The target is an anti-anti-sigma factor from Actinoplanes.

Target sequence: MDFSIERDTDRAGKTTYLLLGGDFDRSAHRDLRRALKEAFSRARQGRVVLDMARVDELSSECVEVLLTGYTHALRGGHGYEVTNARGHVRLLLEATGLCPRREDDTLYAPVWLTGDVADAV

Starting nanobody, numbered sequentially along the chain: QVQLVESGGGSVQAGGSLRLSCAASGKTSGIIVNGWFRQAPGKEREGVAALFRRSGITYYADSVKGRFTVSLDNAKNTVYLQMNSLKPEDTALYYCAALAVESGGGKPETASNYWGQGTQVTVSA

Computed backbone of the complex, before any changes:
């Protein structure tokens, strides 16, 4: 299935955006992992934002990659945010803790993964 | 469906050790994260440890870091929590948990959380 990953860095160099599109099946996980590693390498102390507006499907392999991205960001002091997920993908990301369940939920952390911001599952 | 069964809880004096086990059965191939949680009387449930199955990355709550170790035996489908240097404040009901993401065979991916029934750990001064 077709997927795309486009990287875009803001003018200040503080935020790296990953624009994800299409169907992230099992075969996509290596490319996604590589893109995240590159984004964190370039960001150093900045933020990485994943834009999911055009994502139609996520495999379990890709969900794990996204979860490890959160843990890497926490350890490295990076901002890490998943935005614009919709439909079934949003529900999947909420269930895994990668997206907040409520609009006013400011805790961006997988709800059952441990760390400084653990929450109940 | 996944079933999780904890064992290994009990009573121990401060400074002692215990190893909790969490045996998983059923459709376990979809599990991507295993976790341990605990709930002390009158307190909210809190995360203790997590293990990412594909990468092997682990995480620990600050209160247990350096004292607890999570590990996996793939052959037995069993996740362990080794608890050393136990303190009275570690007294709680300990739950194992799993996050599974299932491929739907032409359906969208779904996520399910599974919980064991809990095993009591009591640490006396």
């Amino acid at each position: 299935m077709d997927f795309s990953i486009e990287r875009d860095t803001d003018r200040a160099g503080k935020t790296t955006y990953l624009l994800l599109g299409g169907d992230f099946d099992r075969s996509a996980h290596r490319d996604l992992r590589r893109a995240l590693k590159e984004a964190f390498s370039r960001a150093r102390q900045g933020r990485v934002v994943l834009d999911m507006a055009r994502v139609d499907e996520l495999s379990s392999e890709c969900v794990e990659v996204l979860l490890t991205g959160y843990t890497h960001a926490l350890r490295g002091g990076h901002g890490y945010e998943v935005t614009n997920a919709r439909g079934h993908v949003r529900l999947l990301l909420e269930a895994t803790g990668l997206c907040p369940r409520r609009e006013d939920d400011t805790l961006y952390a997988p709800v059952w993964l441990t760390g400084d911001v653990a929450d109940a599952v | 469906q996944v079933q999780l069964v904890e064992s290994g809880g009990g009573s121990v004096q401060a400074g002692g050790s215990l190893r909790l086990s969490c045996a998983a059965s059923g459709k376990t191939s979809g599990i991507i994260v295993n976790g341990w949680f605990r709930q002390a009387p009158g307190k909210e449930r809190e995360g203790v440890a997590a293990l990412f199955r594909r990468s092997g990355i682990t995480y620990y709550a600050d209160s247990v870091k350096g004292r607890f170790t999570v590990s996996l035996d793939n052959a037995k489908n069993t996740v362990y929590l080794q608890m050393n240097s136990l303190k009275p404040e570690d007294t709680a009901l300990y739950y194992c948990a799993a996050l599974a993401v299932e491929s739907g065979g032409g359906k969208p991916e779904t996520a399910s959380n599974y919980w064991g029934q809990g095993t009591q750990v009591t640490v006396s001064a």

All structures and binding outcomes here are computed predictions, not measurements.

Candidate 1 carries p.Phe52Tyr, p.Leu99Ile and p.Val101Ala, and is a predicted loss against the starting sequence, which remains the parent. Originally, CDR2 Phe52 rests against target Glu64, Leu67, Thr68 and Leu113. In CDR3, Leu99 meets target Thr96 and Trp112, and Val101 meets target Ser60 and Leu92. The candidate cannot be placed reliably, so disruption of these nonpolar contacts is only an inference.

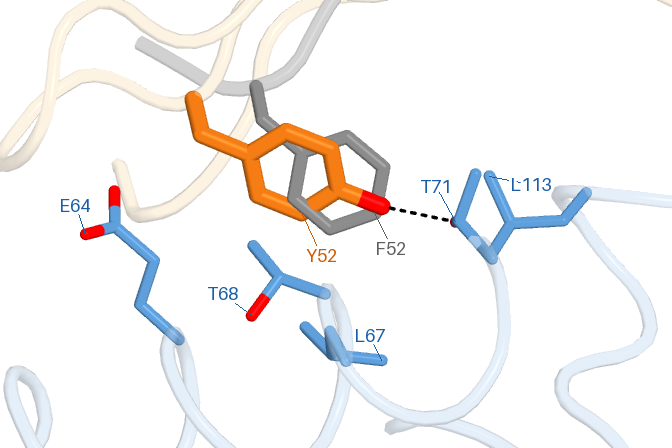
Binder p.Phe52Tyr, old side chain gray and new orange, with target Glu64, Leu67, Thr68, Thr71 and Leu113 in blue. Dashes in these pictures mark polar contacts in a single prediction; only those that persist from model to model count as bonds in the text.

Candidate 2, p.Glu102Pro, is a predicted gain and becomes the parent sequence. CDR3 Glu102 has no stable target contact, and proline only grazes target Ser60. Binder Tyr59 trades target Arg75 for Leu74, while binder Arg54 loses its hydrogen bond to Ser60. These contacts explain little; proline may help by stiffening the loop.

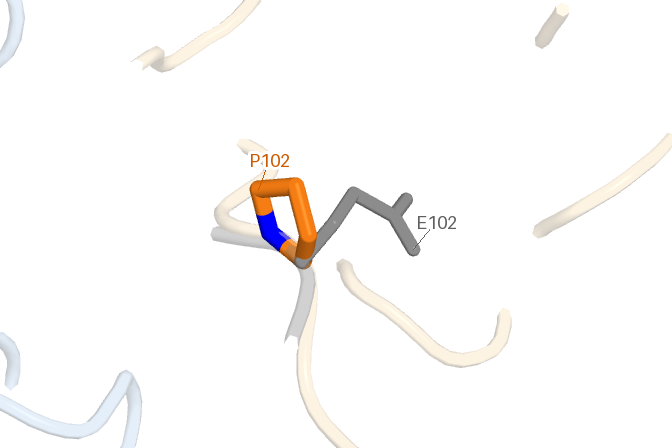
Binder p.Glu102Pro, with no target residue near enough to draw.

Candidate 3 combines p.Phe52Glu, p.Arg54Lys and p.Tyr59His in CDR2, and is expected to be a much weaker binder. In the retained parent, Phe52 covers target Glu64, Leu67 and Thr68, Arg54 forms a salt bridge with target Glu61, and Tyr59 meets target Thr71 and Leu74. No dependable pose emerges. A carboxylate near Glu64 could be repelled, but its effect is not isolated.

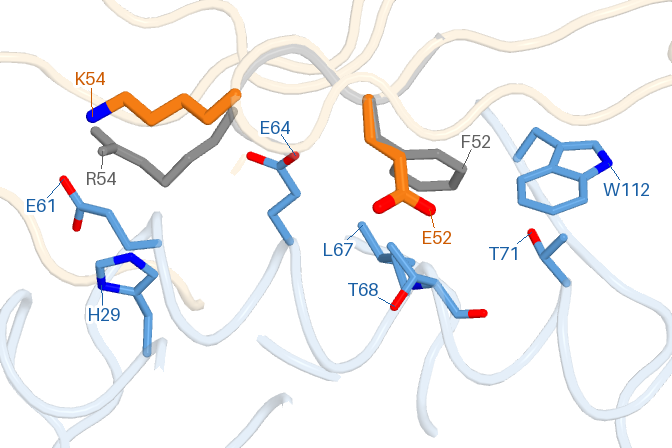
Binder p.Phe52Glu and p.Arg54Lys, overlaid on the parent pose near target Glu61, Glu64, Leu67 and Thr68.

In candidate 4, p.Arg53Pro, p.Ile57Asp and p.Lys107Arg are predicted to be tolerated, with no clear change, and are not kept. CDR3 Arg107 adds a salt bridge to lysine's contact with target Glu57 and reaches target His88. In CDR2, position 53 still skims target Glu64, Asp57 loosens isoleucine's contact with target Thr68, and Arg54 loses its salt bridge. These shifts may cancel.

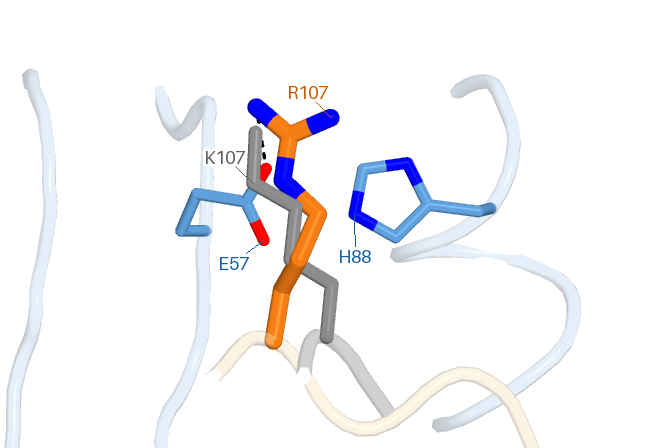
Binder p.Lys107Arg beside target Glu57 and His88.

Candidate 5 introduces p.Ser55Arg and p.Val101Arg, a large predicted loss, and is dropped. The parent's Ser55 hydrogen-bonds to target Glu64, and its Val101 lies against target Ser60. Long, charged side chains may crowd these sites, though the candidate has no trustworthy pose to confirm it.

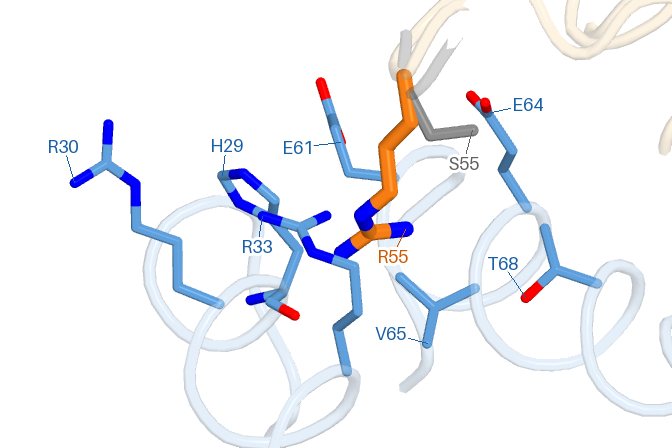
Binder p.Ser55Arg, overlaid on the parent pose near target Arg33, Glu61, Glu64 and Thr68.

With p.Gly35Leu, p.Ser103Asp and p.Pro108Leu, candidate 6 is expected to bind far more weakly, so the parent stands. There, CDR1 Gly35 has no lasting contact, while in CDR3 Ser103 brushes target Ser60 and Pro108 sits against target Ser59 and Leu92. Added bulk or altered loop shape could be responsible, but the new contacts are unresolved.

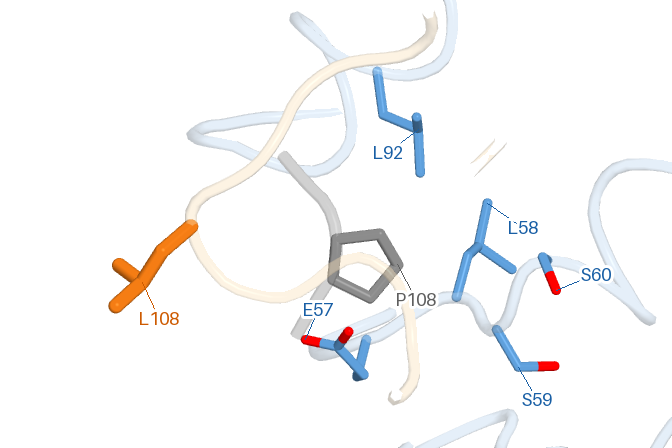
Binder p.Pro108Leu, superimposed on the parent pose beside target Ser59, Ser60 and Leu92.

Candidate 7 has p.Tyr59Ile alone, which is predicted to be damaging and is not retained. Isoleucine keeps tyrosine's contact with target Thr71 but exchanges target Leu74 for Leu113. The binder shifts, and its Thr58 loses a backbone hydrogen bond to target Arg75. Tyrosine's longer aromatic side chain may seat CDR2 better on this helix.

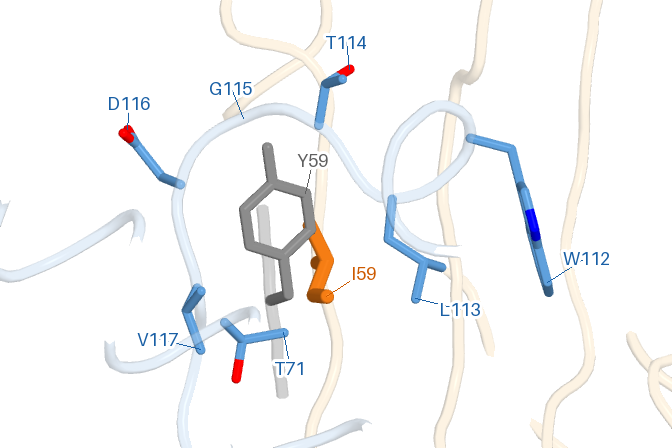
Binder p.Tyr59Ile with target Thr71, Trp112, Leu113 and Thr114.

Candidate 8 pairs p.Ser103Ile with p.Lys107Met, for a large predicted loss that leaves the parent unchanged. Binder Ser103 lightly touches target Ser60 beforehand, and binder Lys107 leans on target Glu57. Hydrophobic replacements may suit these polar neighbours poorly, although no reliable complex is available to check.

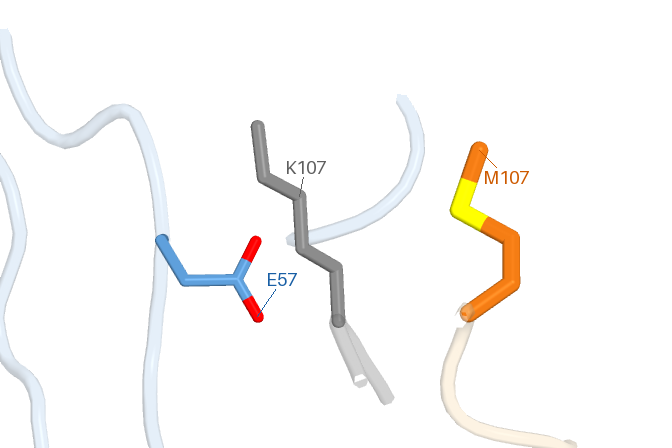
Binder p.Lys107Met, overlaid on the parent pose beside target Glu57.

Candidate 9, p.Lys107Gly, is expected to be a weaker binder and is set aside. The contact with target Glu57 disappears and the pose moves, separating binder Thr58 from target Arg75 and binder Tyr59 from target Leu74. The cost may reflect a looser CDR3 and this wider rearrangement more than the Glu57 contact itself.

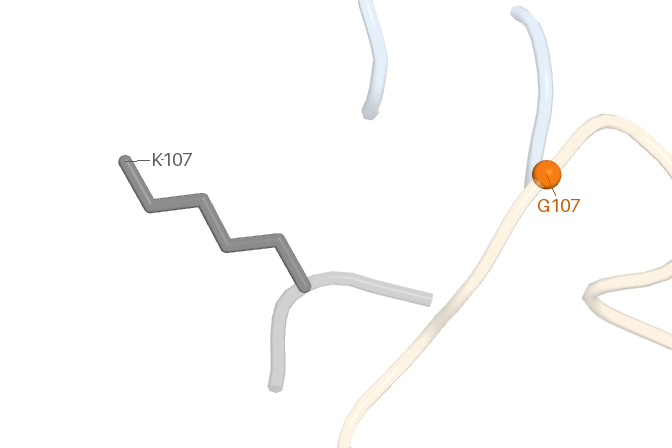
Binder p.Lys107Gly, with the parent overlaid on the new pose and no target residue within drawing range.

In candidate 10, the CDR3 mutations p.Ala97Met, p.Val101Leu and p.Glu109Phe are together predicted to be severely damaging, and are discarded. The parent's Ala97 makes no persistent contact, its Val101 meets target Ser60, and its Glu109 meets target His88. Each replacement is larger, so crowding is plausible, but the binding geometry is uncertain.

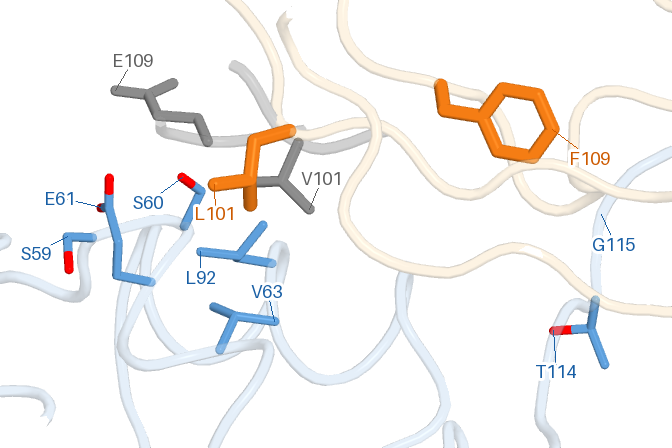
Binder p.Val101Leu and p.Glu109Phe, placed on the parent pose near target Ser59, Ser60, Val63 and Leu92.

Candidate 11 carries p.Phe52Arg and p.Ser103Glu; the predicted loss is large and the parent stays. Charges replace the binder's ring over target Glu64, Leu67 and Thr68 and its serine near target Ser60, and no convincing pose results. Every Phe52 replacement so far accompanies a loss, suggesting a preference for phenylalanine, though none is tested alone.

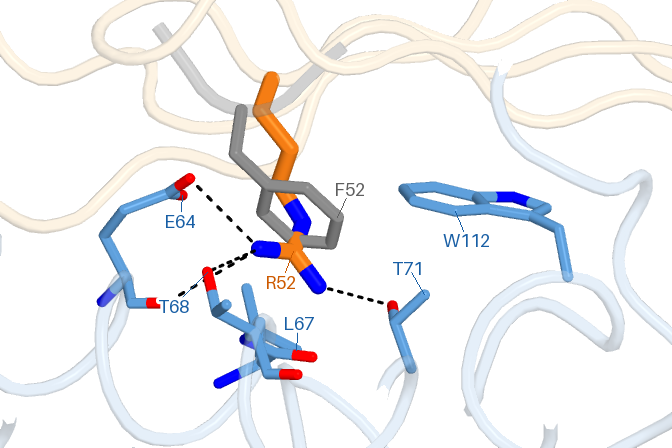
Binder p.Phe52Arg among target Glu64, Leu67, Thr68, Thr71 and Trp112.

Candidate 12, with p.Gly35Ala, p.Arg54Asp and p.Tyr59Gly, is a predicted loss and is not adopted. Binder Ala35, like glycine, makes no stable contact. Binder Asp54 swaps the salt bridge with target Glu61 for one with Arg33 and hydrogen-bonds to target His29, but lies near the like charge of target Glu64. Binder Gly59 gives up target Thr71 and Leu74, and the pose shifts. Repulsion and the missing ring may outweigh the new polar contacts.

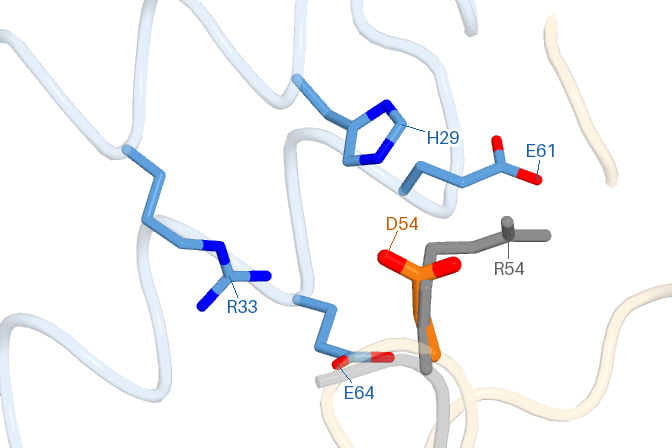
Binder p.Arg54Asp with target His29, Arg33, Glu61 and Glu64.

In candidate 13, p.Gly35Lys and p.Arg54Tyr are predicted to be advantageous, and both enter the parent sequence. Binder Lys35 reaches target Trp112, which glycine does not. Binder Tyr54 forgoes the salt bridge but lies along target Ser60, Glu61 and Glu64, hydrogen-bonds to Ser60 and keeps the backbone hydrogen bond to Glu64. Lysine's methylene chain suits an aromatic face, and tyrosine offers both surface and a hydroxyl, so either mutation could contribute.

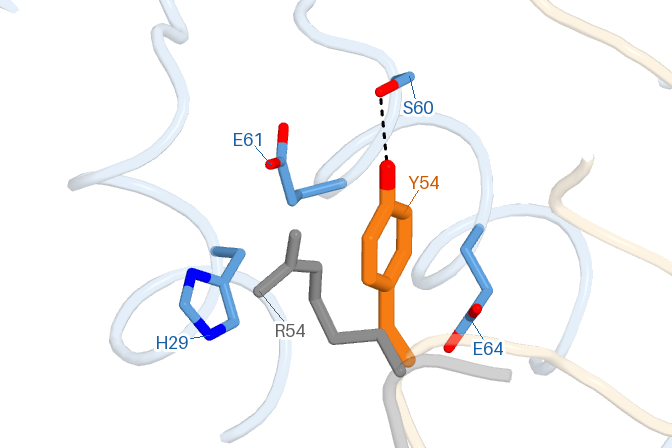
Binder p.Arg54Tyr with target His29, Ser60, Glu61 and Glu64.

Candidate 14 brings p.Arg53Leu, p.Lys107Arg and p.Pro108Gly; it is expected to be a stronger binder and becomes the parent. Binder position 53 keeps its backbone hydrogen bond to target Glu64. In CDR3, Arg107 leaves target Glu57, and Gly108 abandons target Ser59 and Leu92, merely grazing His88. As the pose shifts, binder Ile32, Phe37 and Tyr59 gain target Glu64, Trp112 and Arg75 respectively, while some other contacts lapse. The mutated residues' contacts do not explain the gain, which may come from this reseating.

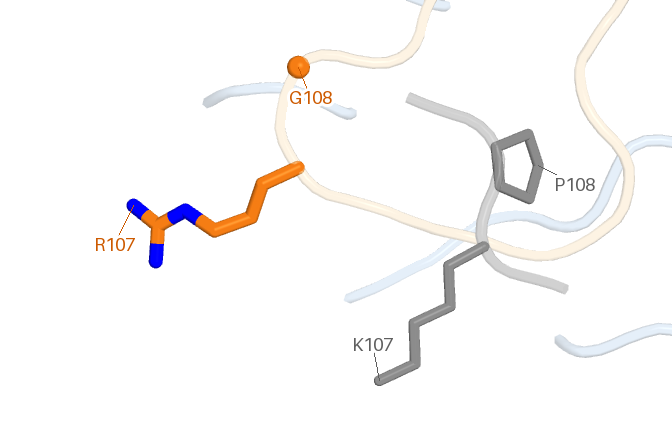
Binder p.Pro108Gly and p.Lys107Arg, with the earlier binder overlaid on the new pose and no target residue close enough to show.

Candidate 15 contains p.Lys35Gly, p.Ile57Asp and p.Asn113Tyr, a combination predicted to be roughly neutral and not carried forward. Binder Gly35 loses target Trp112, and binder Asp57 only skims target Thr68. In CDR3, Tyr113 replaces asparagine's contact with target Ala120 by lying against target Thr96, Val111 and Trp112 and hydrogen-bonding to the Thr96 backbone. The ring may compensate for the other changes.

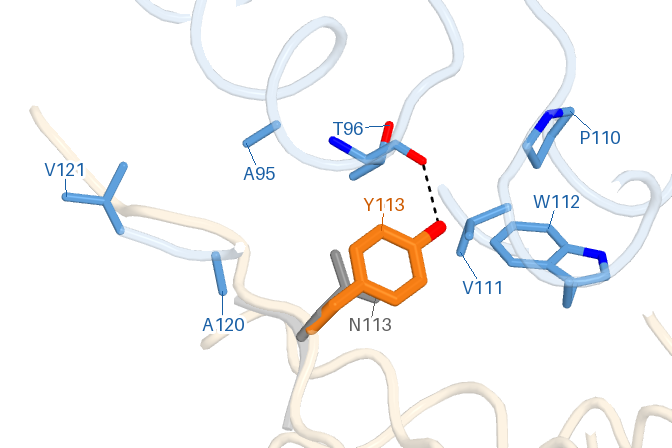
Binder p.Asn113Tyr near target Thr96, Val111, Trp112 and Ala120.

For candidate 16, p.Tyr54Ser and p.Thr110Tyr give a large predicted loss, and the parent is kept. Binder Ser54 retains only the backbone hydrogen bond to target Glu64, surrendering tyrosine's hold on target Ser60 and Glu61. CDR3 Tyr110 presses on target His88 and Leu91, where threonine just brushes Leu91, Leu92 and Ala95. Removing the Tyr54 ring is a plausible cause, but Tyr110 could also be costly.

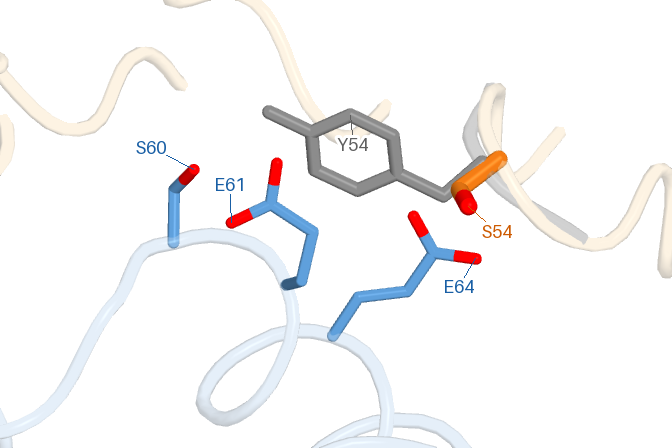
Binder p.Tyr54Ser beside target Ser60, Glu61 and Glu64.

Candidate 17 combines p.Ile57Asp, p.Glu109Tyr and p.Asn113Tyr; it is expected to be a weaker binder and is not kept. Binder Asp57 again slackens the contact with target Thr68. Binder Tyr109, replacing an unengaged glutamate, hydrogen-bonds to target Glu57 and the Leu58 backbone and meets target His88, Val89 and Leu92. Binder Tyr113 trades target Ala120 for Val121 and a hydrogen bond to the Ala95 backbone. These richer contacts do not account for the loss.

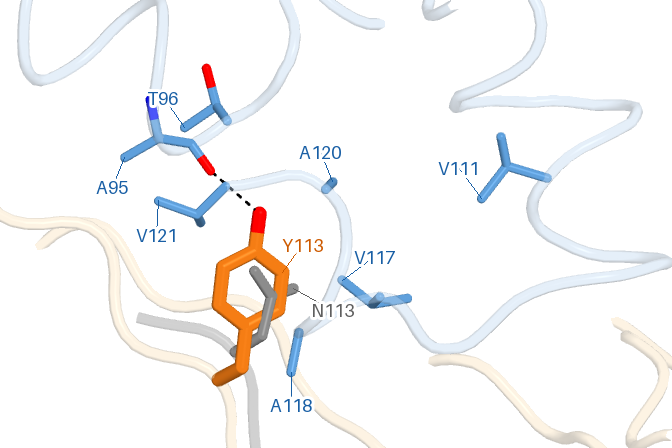
Binder p.Asn113Tyr near target Ala95, Thr96, Ala120 and Val121.

The best design overall is candidate 14, carrying p.Gly35Lys, p.Arg53Leu, p.Arg54Tyr, p.Glu102Pro, p.Lys107Arg and p.Pro108Gly. It is a large predicted gain over the start, with moderate confidence in the modelled interface.

Final sequence: QVQLVESGGGSVQAGGSLRLSCAASGKTSGIIVNKWFRQAPGKEREGVAALFLYSGITYYADSVKGRFTVSLDNAKNTVYLQMNSLKPEDTALYYCAALAVPSGGGRGETASNYWGQGTQVTVSA

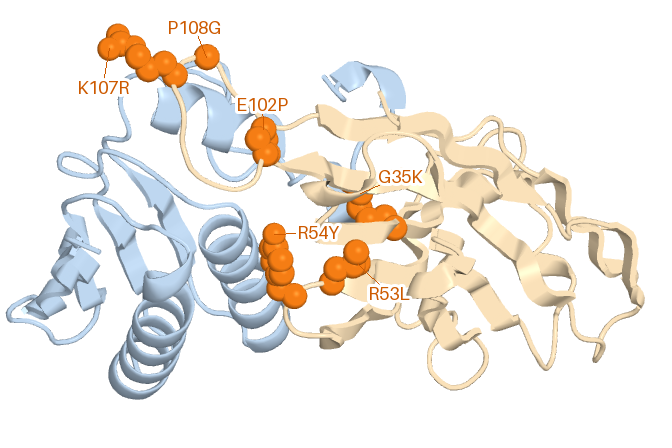
The final complex, target pale blue and binder pale orange, with side chains that differ from the start as orange spheres.

The predictions favor a binder that lays aromatic CDR2 side chains along the target's helical stretch from Ser60 to Arg75. Binder Phe52 covers target Glu64, Leu67 and Thr68, binder Tyr54 offers a ring and hydroxyl at target Ser60, and binder Tyr59 meets target Thr71 and Arg75. Binder residues 53 to 55 anchor target Glu64 through backbone hydrogen bonds, helped by a small, polar Ser55. Nonpolar binder Ile32, Ile57 and Val101 flank this region, while binder Lys35, Phe37 and Phe52 supply aliphatic and aromatic surface to target Trp112.

In CDR3, the predictions seem to favor loop shape over extra contacts: Pro102 is the only gain isolated to one mutation. They disfavor isoleucine at binder position 59 and glycine at 107. Less certainly, because the mutations come in groups, they also disfavor charge at 52, small or acidic residues at 54, replacing Val101, and larger side chains at 55 or 103.